The target is an Activator of Hsp90 ATPase-like protein from Mucilaginibacter, possibly a single domain of it: METFETTLTGSDGLVDGIVTPVSHASFNEIYKFTSLDDSLHLTIARDYTGKWIRVAGSEPYFSGWVAELAEHIAELKVK

The starting binder is a nanobody: DVQLVESGGGLVQPGGSLRLSCAYSGSTSGIFAVDWYRQAPGKERELVAGILSDLDTGADSTNYADSVKGRFTISRDSAKNTVYLQMNSLKPEDTAVYYCNARSSTVRSTRTYWGQGTQVTVSS

Predicted complex (target, then binder):
């Protein structure tokens, strides 16, 4: 399991944070984004069809964050 | 904390059916995934079926081990805080202790809970 730094696009610009893999059953992948100031939390999981969904997070929430975080995870795995 | 109680196991003839229940209680609002595992004597615990729930839409996604596809169905009744495993066309090789496993996520943490298991025996 590997942690890494990335960003999410907030209303006032990019929000820096750390992505941590969450221990999971073999059926799915789970990742948690926590902003460096601890104000923004987002947990996403890959469902059984391969779609990323939100399973927990702080408010307010932007619907695009699931796809944005999933894209960052995919970029890390390619490299 | 979350507590899981499995029920519905028993002795059944080949070709028969059973329905297992996994009732969860306590701080259950964060549960997003419930899986059934089984472990036969002398074998490793294996994933049987899983259900994953989307926080935003409430939609469920289900998946099955190849050995049970078409025979077993996982479902969720959120009003009763219960996940079911309907097992049809049972075979002797389905004999095992069946465990439910729940994944819960809050804003700051993700936790996993296991039940104590329920025995399923398929025998003539």
């Amino acid at each position: 399991m590997e942690t890494f730094e990335t960003t999410l696009t907030g209303s006032d610009g990019l929000v820096d944070g750390i992505v941590t893999p969450v221990s999971h059953a073999s059926f799915n992948e789970i990742y948690k984004f926590t902003s460096l100031d601890d104000s923004l939390h987002l947990t996403i999981a890959r469902d059984y069809t391969g779609k990323w969904i939100r399973v927990a997070g702080s408010e307010p929430y932007f619907s695009g964050w699931v796809a944005e975080l999933a894209e960052h995870i995919a970029e890390l795995k390619v490299k | 904390d979350v507590q899981l109680v499995e029920s519905g196991g028993g002795l059944v003839q080949p070709g028969g059916s059973l329905r297992l229940s996994c009732a969860y209680s306590g701080s259950t609002s964060g549960i997003f995934a419930v899986d059934w595992y089984r472990q036969a004597p002398g074998k490793e615990r294996e994933l049987v079926a899983g259900i994953l729930s989307d926080l935003d839409t409430g939609a469920d996604s289900t998946n099955y081990a190849d050995s049970v596809k078409g025979r077993f169905t996982i479902s969720r009744d959120s009003a009763k805080n219960t996940v079911y495993l309907q097992m049809n066309s049972l075979k002797p090789e389905d004999t095992a202790v069946y465990y439910c496993n729940a994944r819960s996520s809050t804003v700051r943490s993700t936790r996993t809970y296991w039940g104590q298991g329920t025995q399923v025996t398929v025998s003539s």

The site is a set of target strands carrying I30, K32, H41, T43 and I53 through G57, bordered by loops that present H24, F27, D38 and Y48. The binder's CDR1 rests F32 against target I30 and V55, CDR2 lies along target I53 to A56, and CDR3 reaches target H24, K32, D38 and H41. Numbering is sequential along each chain, with no antibody scheme.

Every structure and outcome here is a computed prediction, untested by experiment. Each round mutates the parent, meaning the best design so far.

How does a variant with G to Y at position 50, D to S at 56 and R to P at 108 stack up against the parent?

Prediction: Behind it, with no reliable pose. Binder D56 and R108 form salt bridges with target R54 and D38, which neither replacement can make. Proline also lacks a backbone NH, and tyrosine adds a ring where binder G50 grazes target F27 and Y48. Any of these could be responsible.

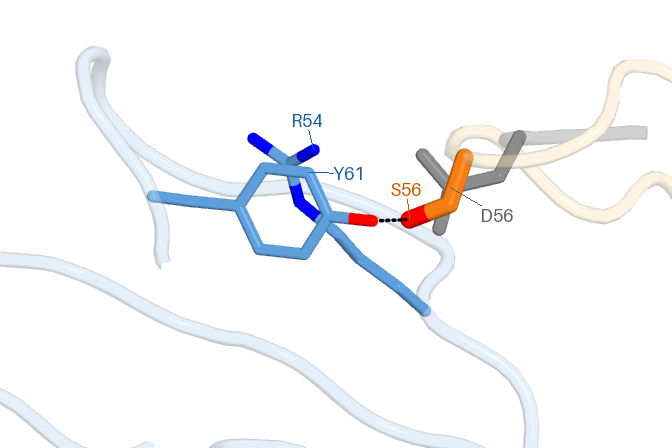
D to S at binder position 56, near target R54 and Y61, with old side chains gray, new ones orange and target residues blue. Dashes in these pictures mark polar contacts in a single prediction; the text follows the consensus of the predictions, so the two can differ.

Is F to Y at position 32, with G to N at 50 and L to Y at 52, an improvement?

Prediction: No, a long step backward, and the placement is uncertain. Binder F32 touches the nonpolar target I30 and V55, while L52 lies against target D47, Y48 and I53. Added hydroxyls and bulk may fit these snug surfaces poorly.

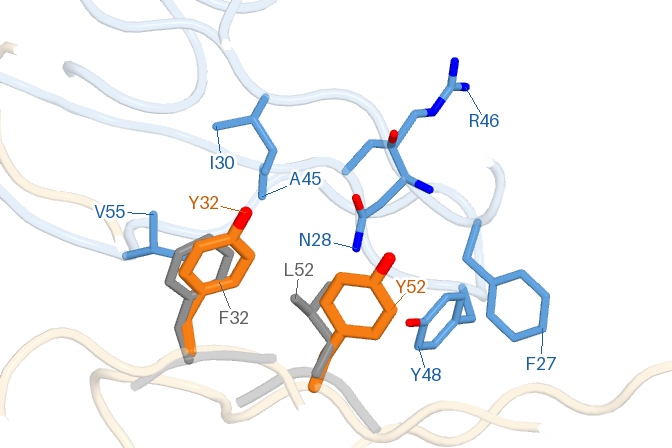
L to Y at 52 and F to Y at 32, overlaid on the parent's pose near target F27, I30, Y48 and V55.

With D to N at position 54 and V to Q at 107, would you call the binder stronger or weaker?

Prediction: Stronger. Binder N54 touches target I53 just as the aspartate does. Q107 retains valine's backbone hydrogen bond to target K32 and adds bonds to target H41 and the backbone of D38. Nearby, binder S105 gains a hydrogen bond to target T43, though S61 and R108 each lose one. The contacts point toward position 107, but neither mutation is tested alone. Both enter the parent.

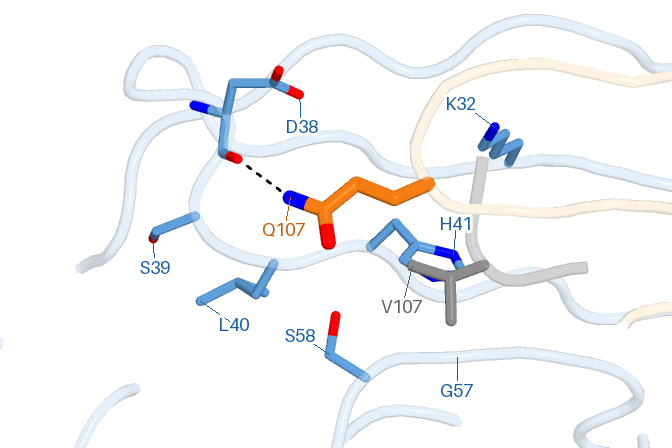
V to Q at 107, among target K32, D38 and H41.

Can F to I at position 32, S to Y at 53 and T to L at 106 out-bind the parent?

Prediction: No, the variant falls short. In the CDRs, I32 still meets target I30 and V55, Y53 remains peripheral, and L106 keeps the backbone bond to target K32. However, binder S105 loses its packing against target T43, and Q107 its bond to target D38, suggesting a subtly disturbed CDR3.

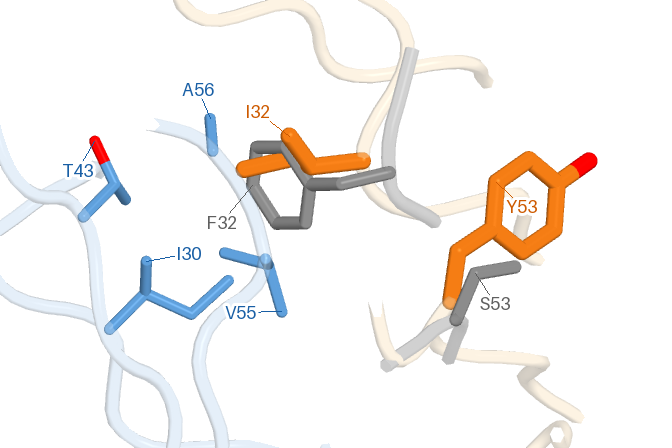
F to I at 32 and S to Y at 53, near target I30, T43, V55 and A56.

After S to T at position 53 and S to D at 105, does the binder hold on more or less avidly?

Prediction: Apparently neither. Binder D105 preserves serine's hydrogen bond to target T43, touches A56 and forms a salt bridge with K32, while T53 only brushes the target. The cost of stripping water from the charges may offset the new pairing. The parent stays.

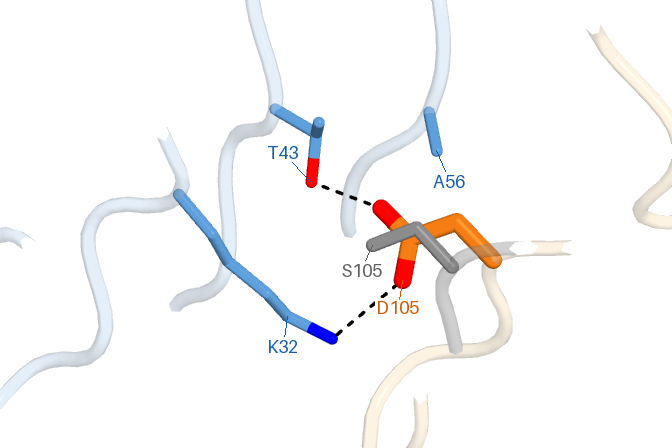
S to D at 105, beside target K32, T43 and A56.

Where do L to W at position 52, N to Y at 54 and Q to E at 107 leave the binder relative to the parent?

Prediction: Far behind, without a trustworthy pose. Binder L52 now nestles among target F27, A45, D47, I53 and V55, where tryptophan may not fit. Tyrosine adds bulk by target I53, and glutamate would bring negative charge near target D38.

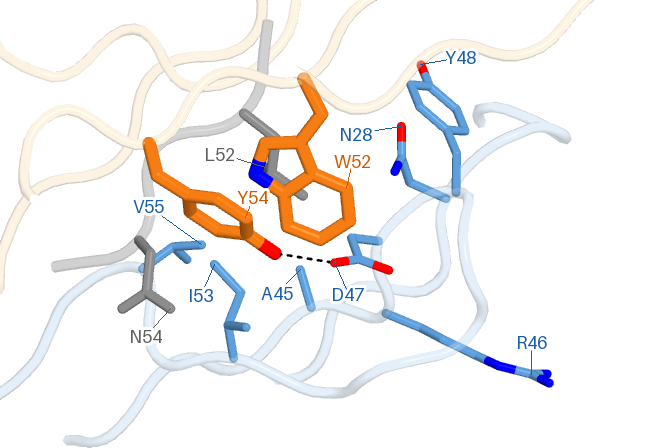
L to W at 52 and N to Y at 54, near target A45, D47, Y48 and I53.

Do D to E at position 35, D to I at 56 and Q to K at 107 improve on the parent?

Prediction: No, they are a large step backward. Binder E35 trades a hydrogen bond with target H24 for one with S26. I56 still touches target R54 but loses the salt bridge and the bond to Y61, and K107 gives up glutamine's hydrogen bonds. Binder L55 also loses its backbone pairing with target R54, so both CDR2 and CDR3 appear loosened.

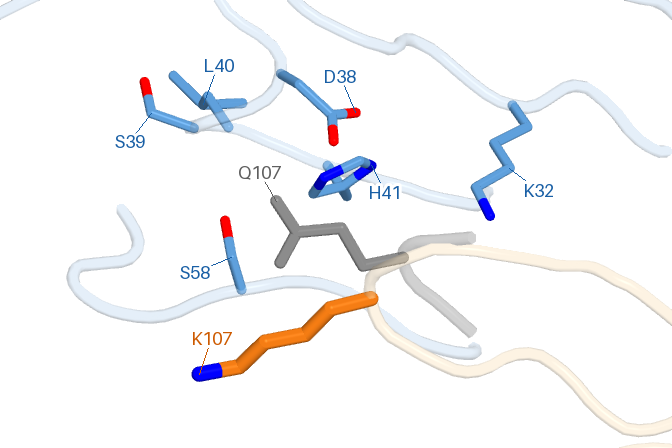
Q to K at 107, near target K32, D38 and H41.

Would S to T at position 53, Q to I at 107 and T to N at 112 make a stronger or weaker binder?

Prediction: Neither; it is comparable. Binder I107 lies along target D38 through H41 and keeps the backbone bond to H41, while binder S109 picks up one to target K32. Packing seems to compensate for lost polar contacts. Positions 53 and 112 hardly engage the target, and the parent stands.

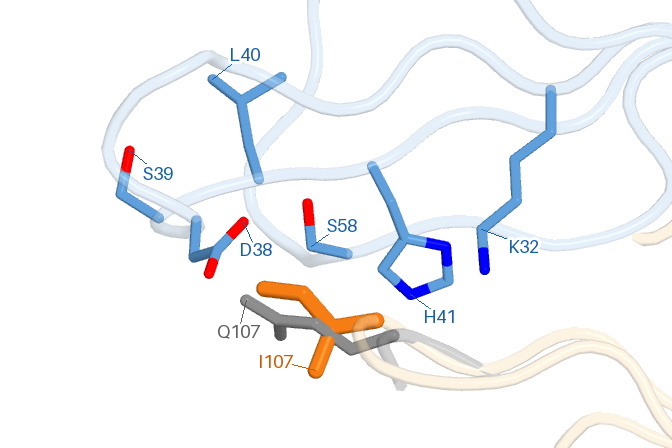
Q to I at 107, alongside target D38, S39, L40 and H41.

Can a variant with G to M at position 50, T to Y at 106 and Q to T at 107 out-bind the parent?

Prediction: No, it falls far short and finds no convincing pose. Binder T106 and Q107 hold the backbone bonds to target K32, so changing both may upset that stretch. This is also another setback involving G50, near target Y48, which may have no room for a side chain.

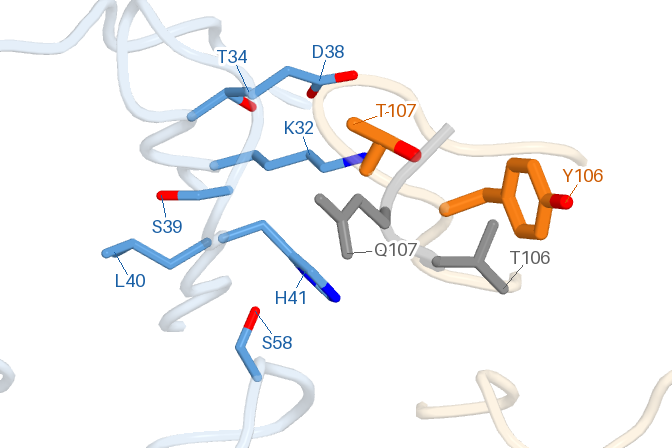
Q to T at 107 and T to Y at 106, superimposed on the parent's pose near target K32, D38 and H41.

Following N to T at position 54, D to M at 56 and N to L at 101, is binding more or less avid?

Prediction: Much less avid, it seems, with the pose unresolved. Methionine cannot reproduce binder D56's salt bridge to target R54, a plausible cause. Yet the mutations beside target I53 and H24 could contribute too.

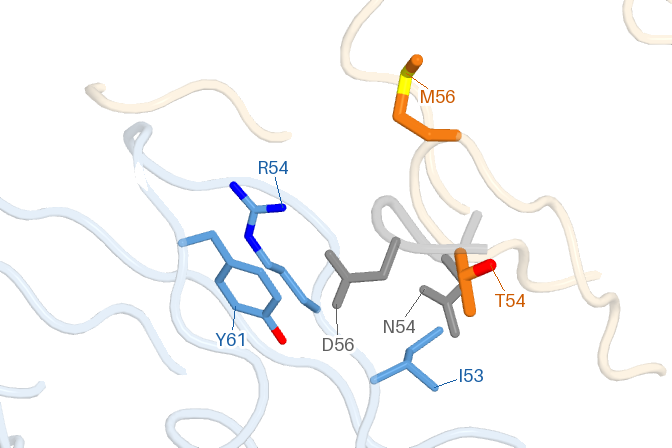
N to T at 54 and D to M at 56, by target I53, R54 and Y61.

How does D to L at position 35, with L to Y at 52, compare with the parent?

Prediction: Far behind it, with no dependable placement. Leucine cannot make binder D35's hydrogen bond to target H24, and an aromatic ring again replaces the closely surrounded L52.

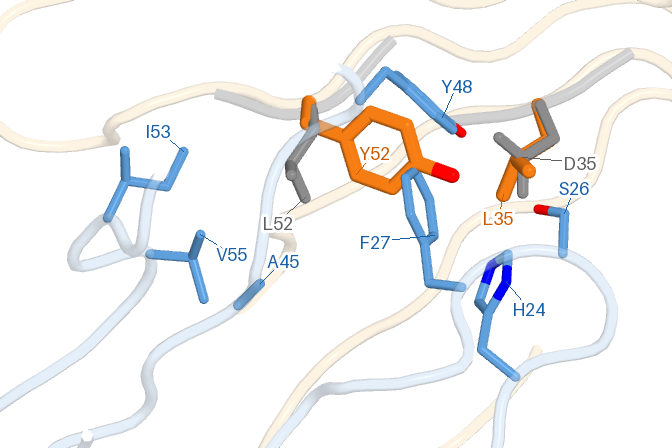
L to Y at 52 and D to L at 35, laid over the parent's pose near target H24, F27, Y48 and I53.

Is D to R at position 35, together with N to I at 54, an improvement?

Prediction: No, a major step backward, and the docking is unclear. Arginine reverses the charge facing target H24 and needs much more space, while isoleucine puts a branched side chain by target I53. Since glutamate and leucine at binder position 35 also accompany large losses, aspartate's short polar reach may matter.

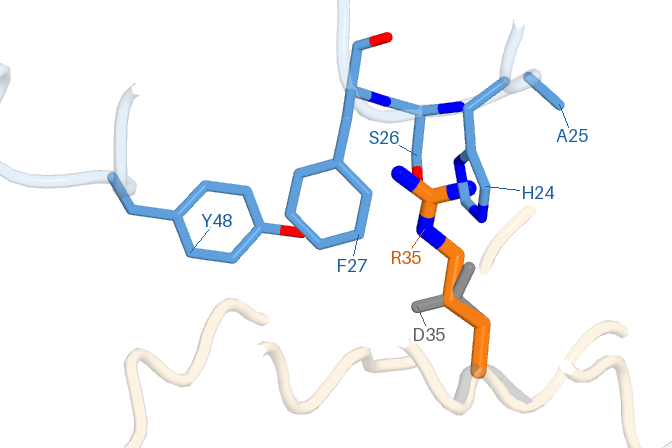
D to R at 35, placed on the parent's pose near target H24, S26 and F27.

Given L to W at position 52, S to H at 105 and R to K at 108, is the result stronger or weaker?

Prediction: Much weaker, with no settled pose. Lysine keeps the charge that faces target D38, but histidine may crowd target T43. Every aromatic tried at binder position 52 accompanies a large loss, suggesting a space sized for leucine.

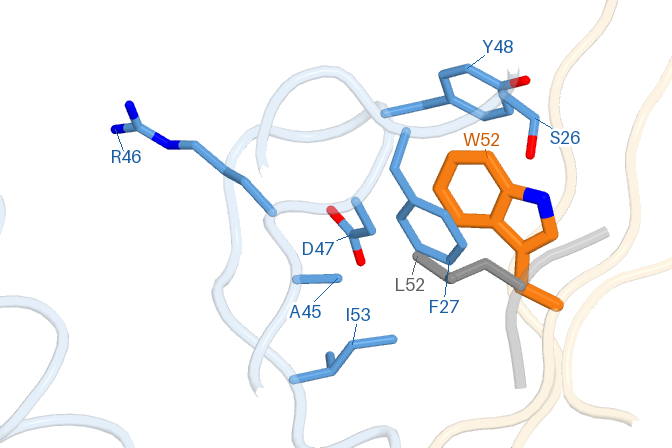
L to W at 52, among target F27, A45, Y48 and I53.

Could F to V at position 32, S to M at 53 and N to W at 54 out-bind the parent?

Prediction: No, they fall far short, and the complex is poorly defined. Valine offers less surface to target I30 and V55 than binder F32 does, and tryptophan may be too large beside target I53.

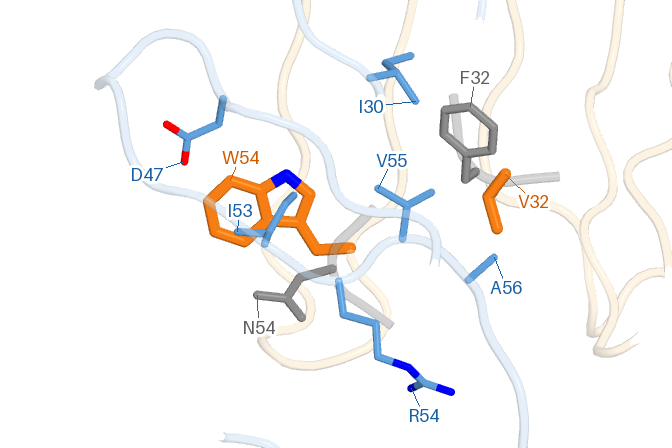
N to W at 54 and F to V at 32, near target I30, I53 and V55.

After S to R at position 53 and T to R at 110, does the binder engage more or less avidly?

Prediction: Binding looks unchanged. Binder R53 stays at the margin, while R110 keeps threonine's contact with target V22 and extends to T20. Contacts shuffle around target F27 and Y48. Both positions seem to have room to spare, and the parent remains.

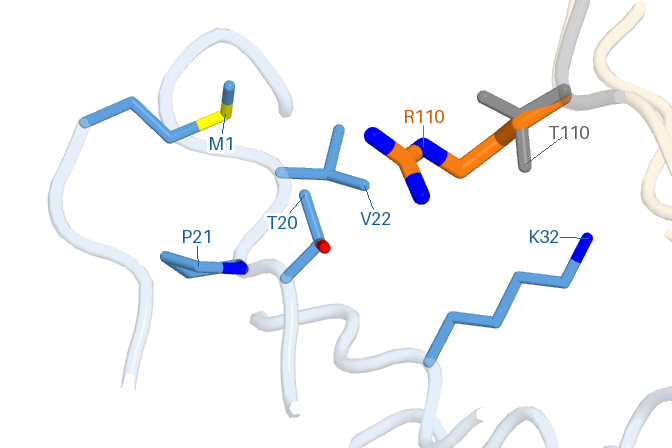
T to R at 110, near target T20 and V22.

How do N to D at position 54, T to E at 110 and R to D at 111 stack up against the parent?

Prediction: Roughly level. Binder D54 still touches target I53, and position 111 has no lasting contact before or after. E110 stays against target V22 and adds a salt bridge to K32, again with no net gain. None is kept.

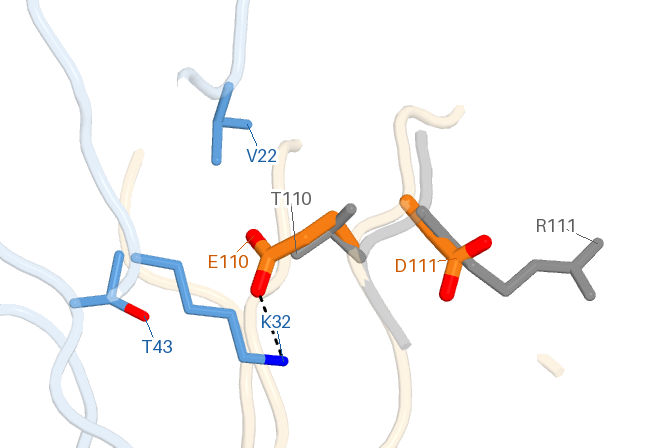
T to E at 110 and R to D at 111, near target V22 and K32.

Are R to L at position 103, S to R at 104 and S to D at 105 an improvement?

Prediction: Yes, an improvement. Binder L103 gives up arginine's bond to the backbone of target S23 but stays against H24, and R104 makes no lasting contact. D105 bridges to target K32 and bonds to T43, while Q107 loses its bond to target D38. Aspartate at 105 only ties when paired with T53, so its new neighbors probably matter. All three are carried forward.

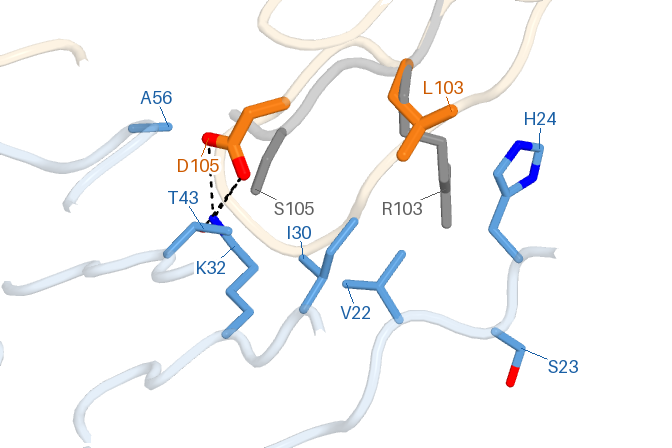
S to D at 105 and R to L at 103, near target H24, K32 and T43.

Would you call the binder stronger or weaker with S to T at position 53, S to Y at 109 and R to N at 111?

Prediction: Stronger. Binder positions 53 and 109 only skim the target before and after, and 111 stays clear. Binder T106 even loses its backbone bond to target K32, so the contacts do not explain the gain. These mutations join the parent.

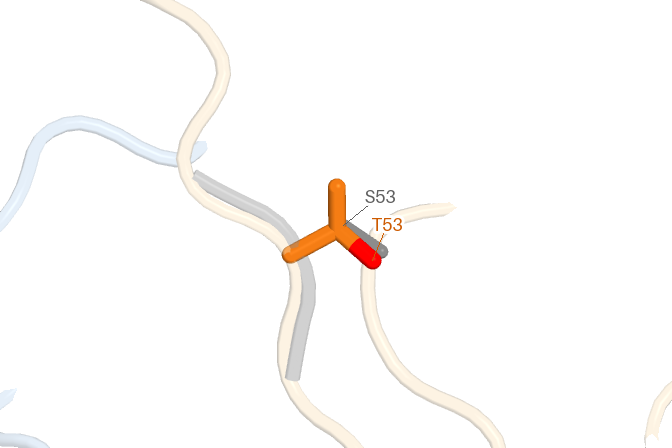
S to T at 53, with no target residue close enough to be drawn.

Can N to V at position 54, R to S at 108 and Y to E at 109 out-bind the parent?

Prediction: No, the variant falls short. Binder V54 still meets target I53 and E109 remains marginal, but S108 forfeits the salt bridge to target D38, and binder D56 packs less against target R54. The missing bridge is a likely contributor.

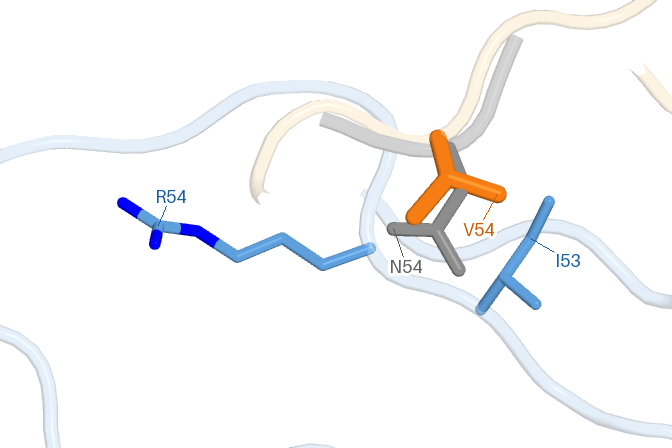
N to V at 54, beside target I53 and R54.

The best design combines the mutations kept at positions 53, 54, 103, 104, 105, 107, 109 and 111. It is predicted to bind far better than the start, with moderate confidence in the interface: DVQLVESGGGLVQPGGSLRLSCAYSGSTSGIFAVDWYRQAPGKERELVAGILTNLDTGADSTNYADSVKGRFTISRDSAKNTVYLQMNSLKPEDTAVYYCNALRDTQRYTNTYWGQGTQVTVSS

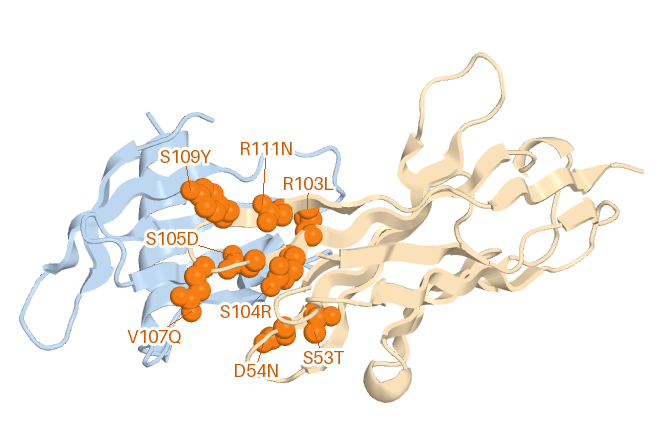
The final complex, with the target pale blue, the binder pale orange and side chains that differ from the start as orange spheres.

What does this target want? The predictions favor a nonpolar center, with binder F32 on target I30 and V55, L52 against target A45 and I53, and L55 pairing its backbone with target R54. Around it they favor complementary charges: binder D56 for target R54, R108 for target D38 and, with L103 and R104 alongside, D105 for target K32. Glutamine suits binder position 107, where backbone bonds reach target K32 and H41, although isoleucine is tolerated. Binder positions 53 and 110 accept varied side chains.

The predictions disfavor aromatics at binder position 52, any side chain tried at G50, replacing N54 with bulky or branched residues, and substituting F32, D35, D56 or R108. Because these mutations always come in groups, each warning is an inference from recurring patterns.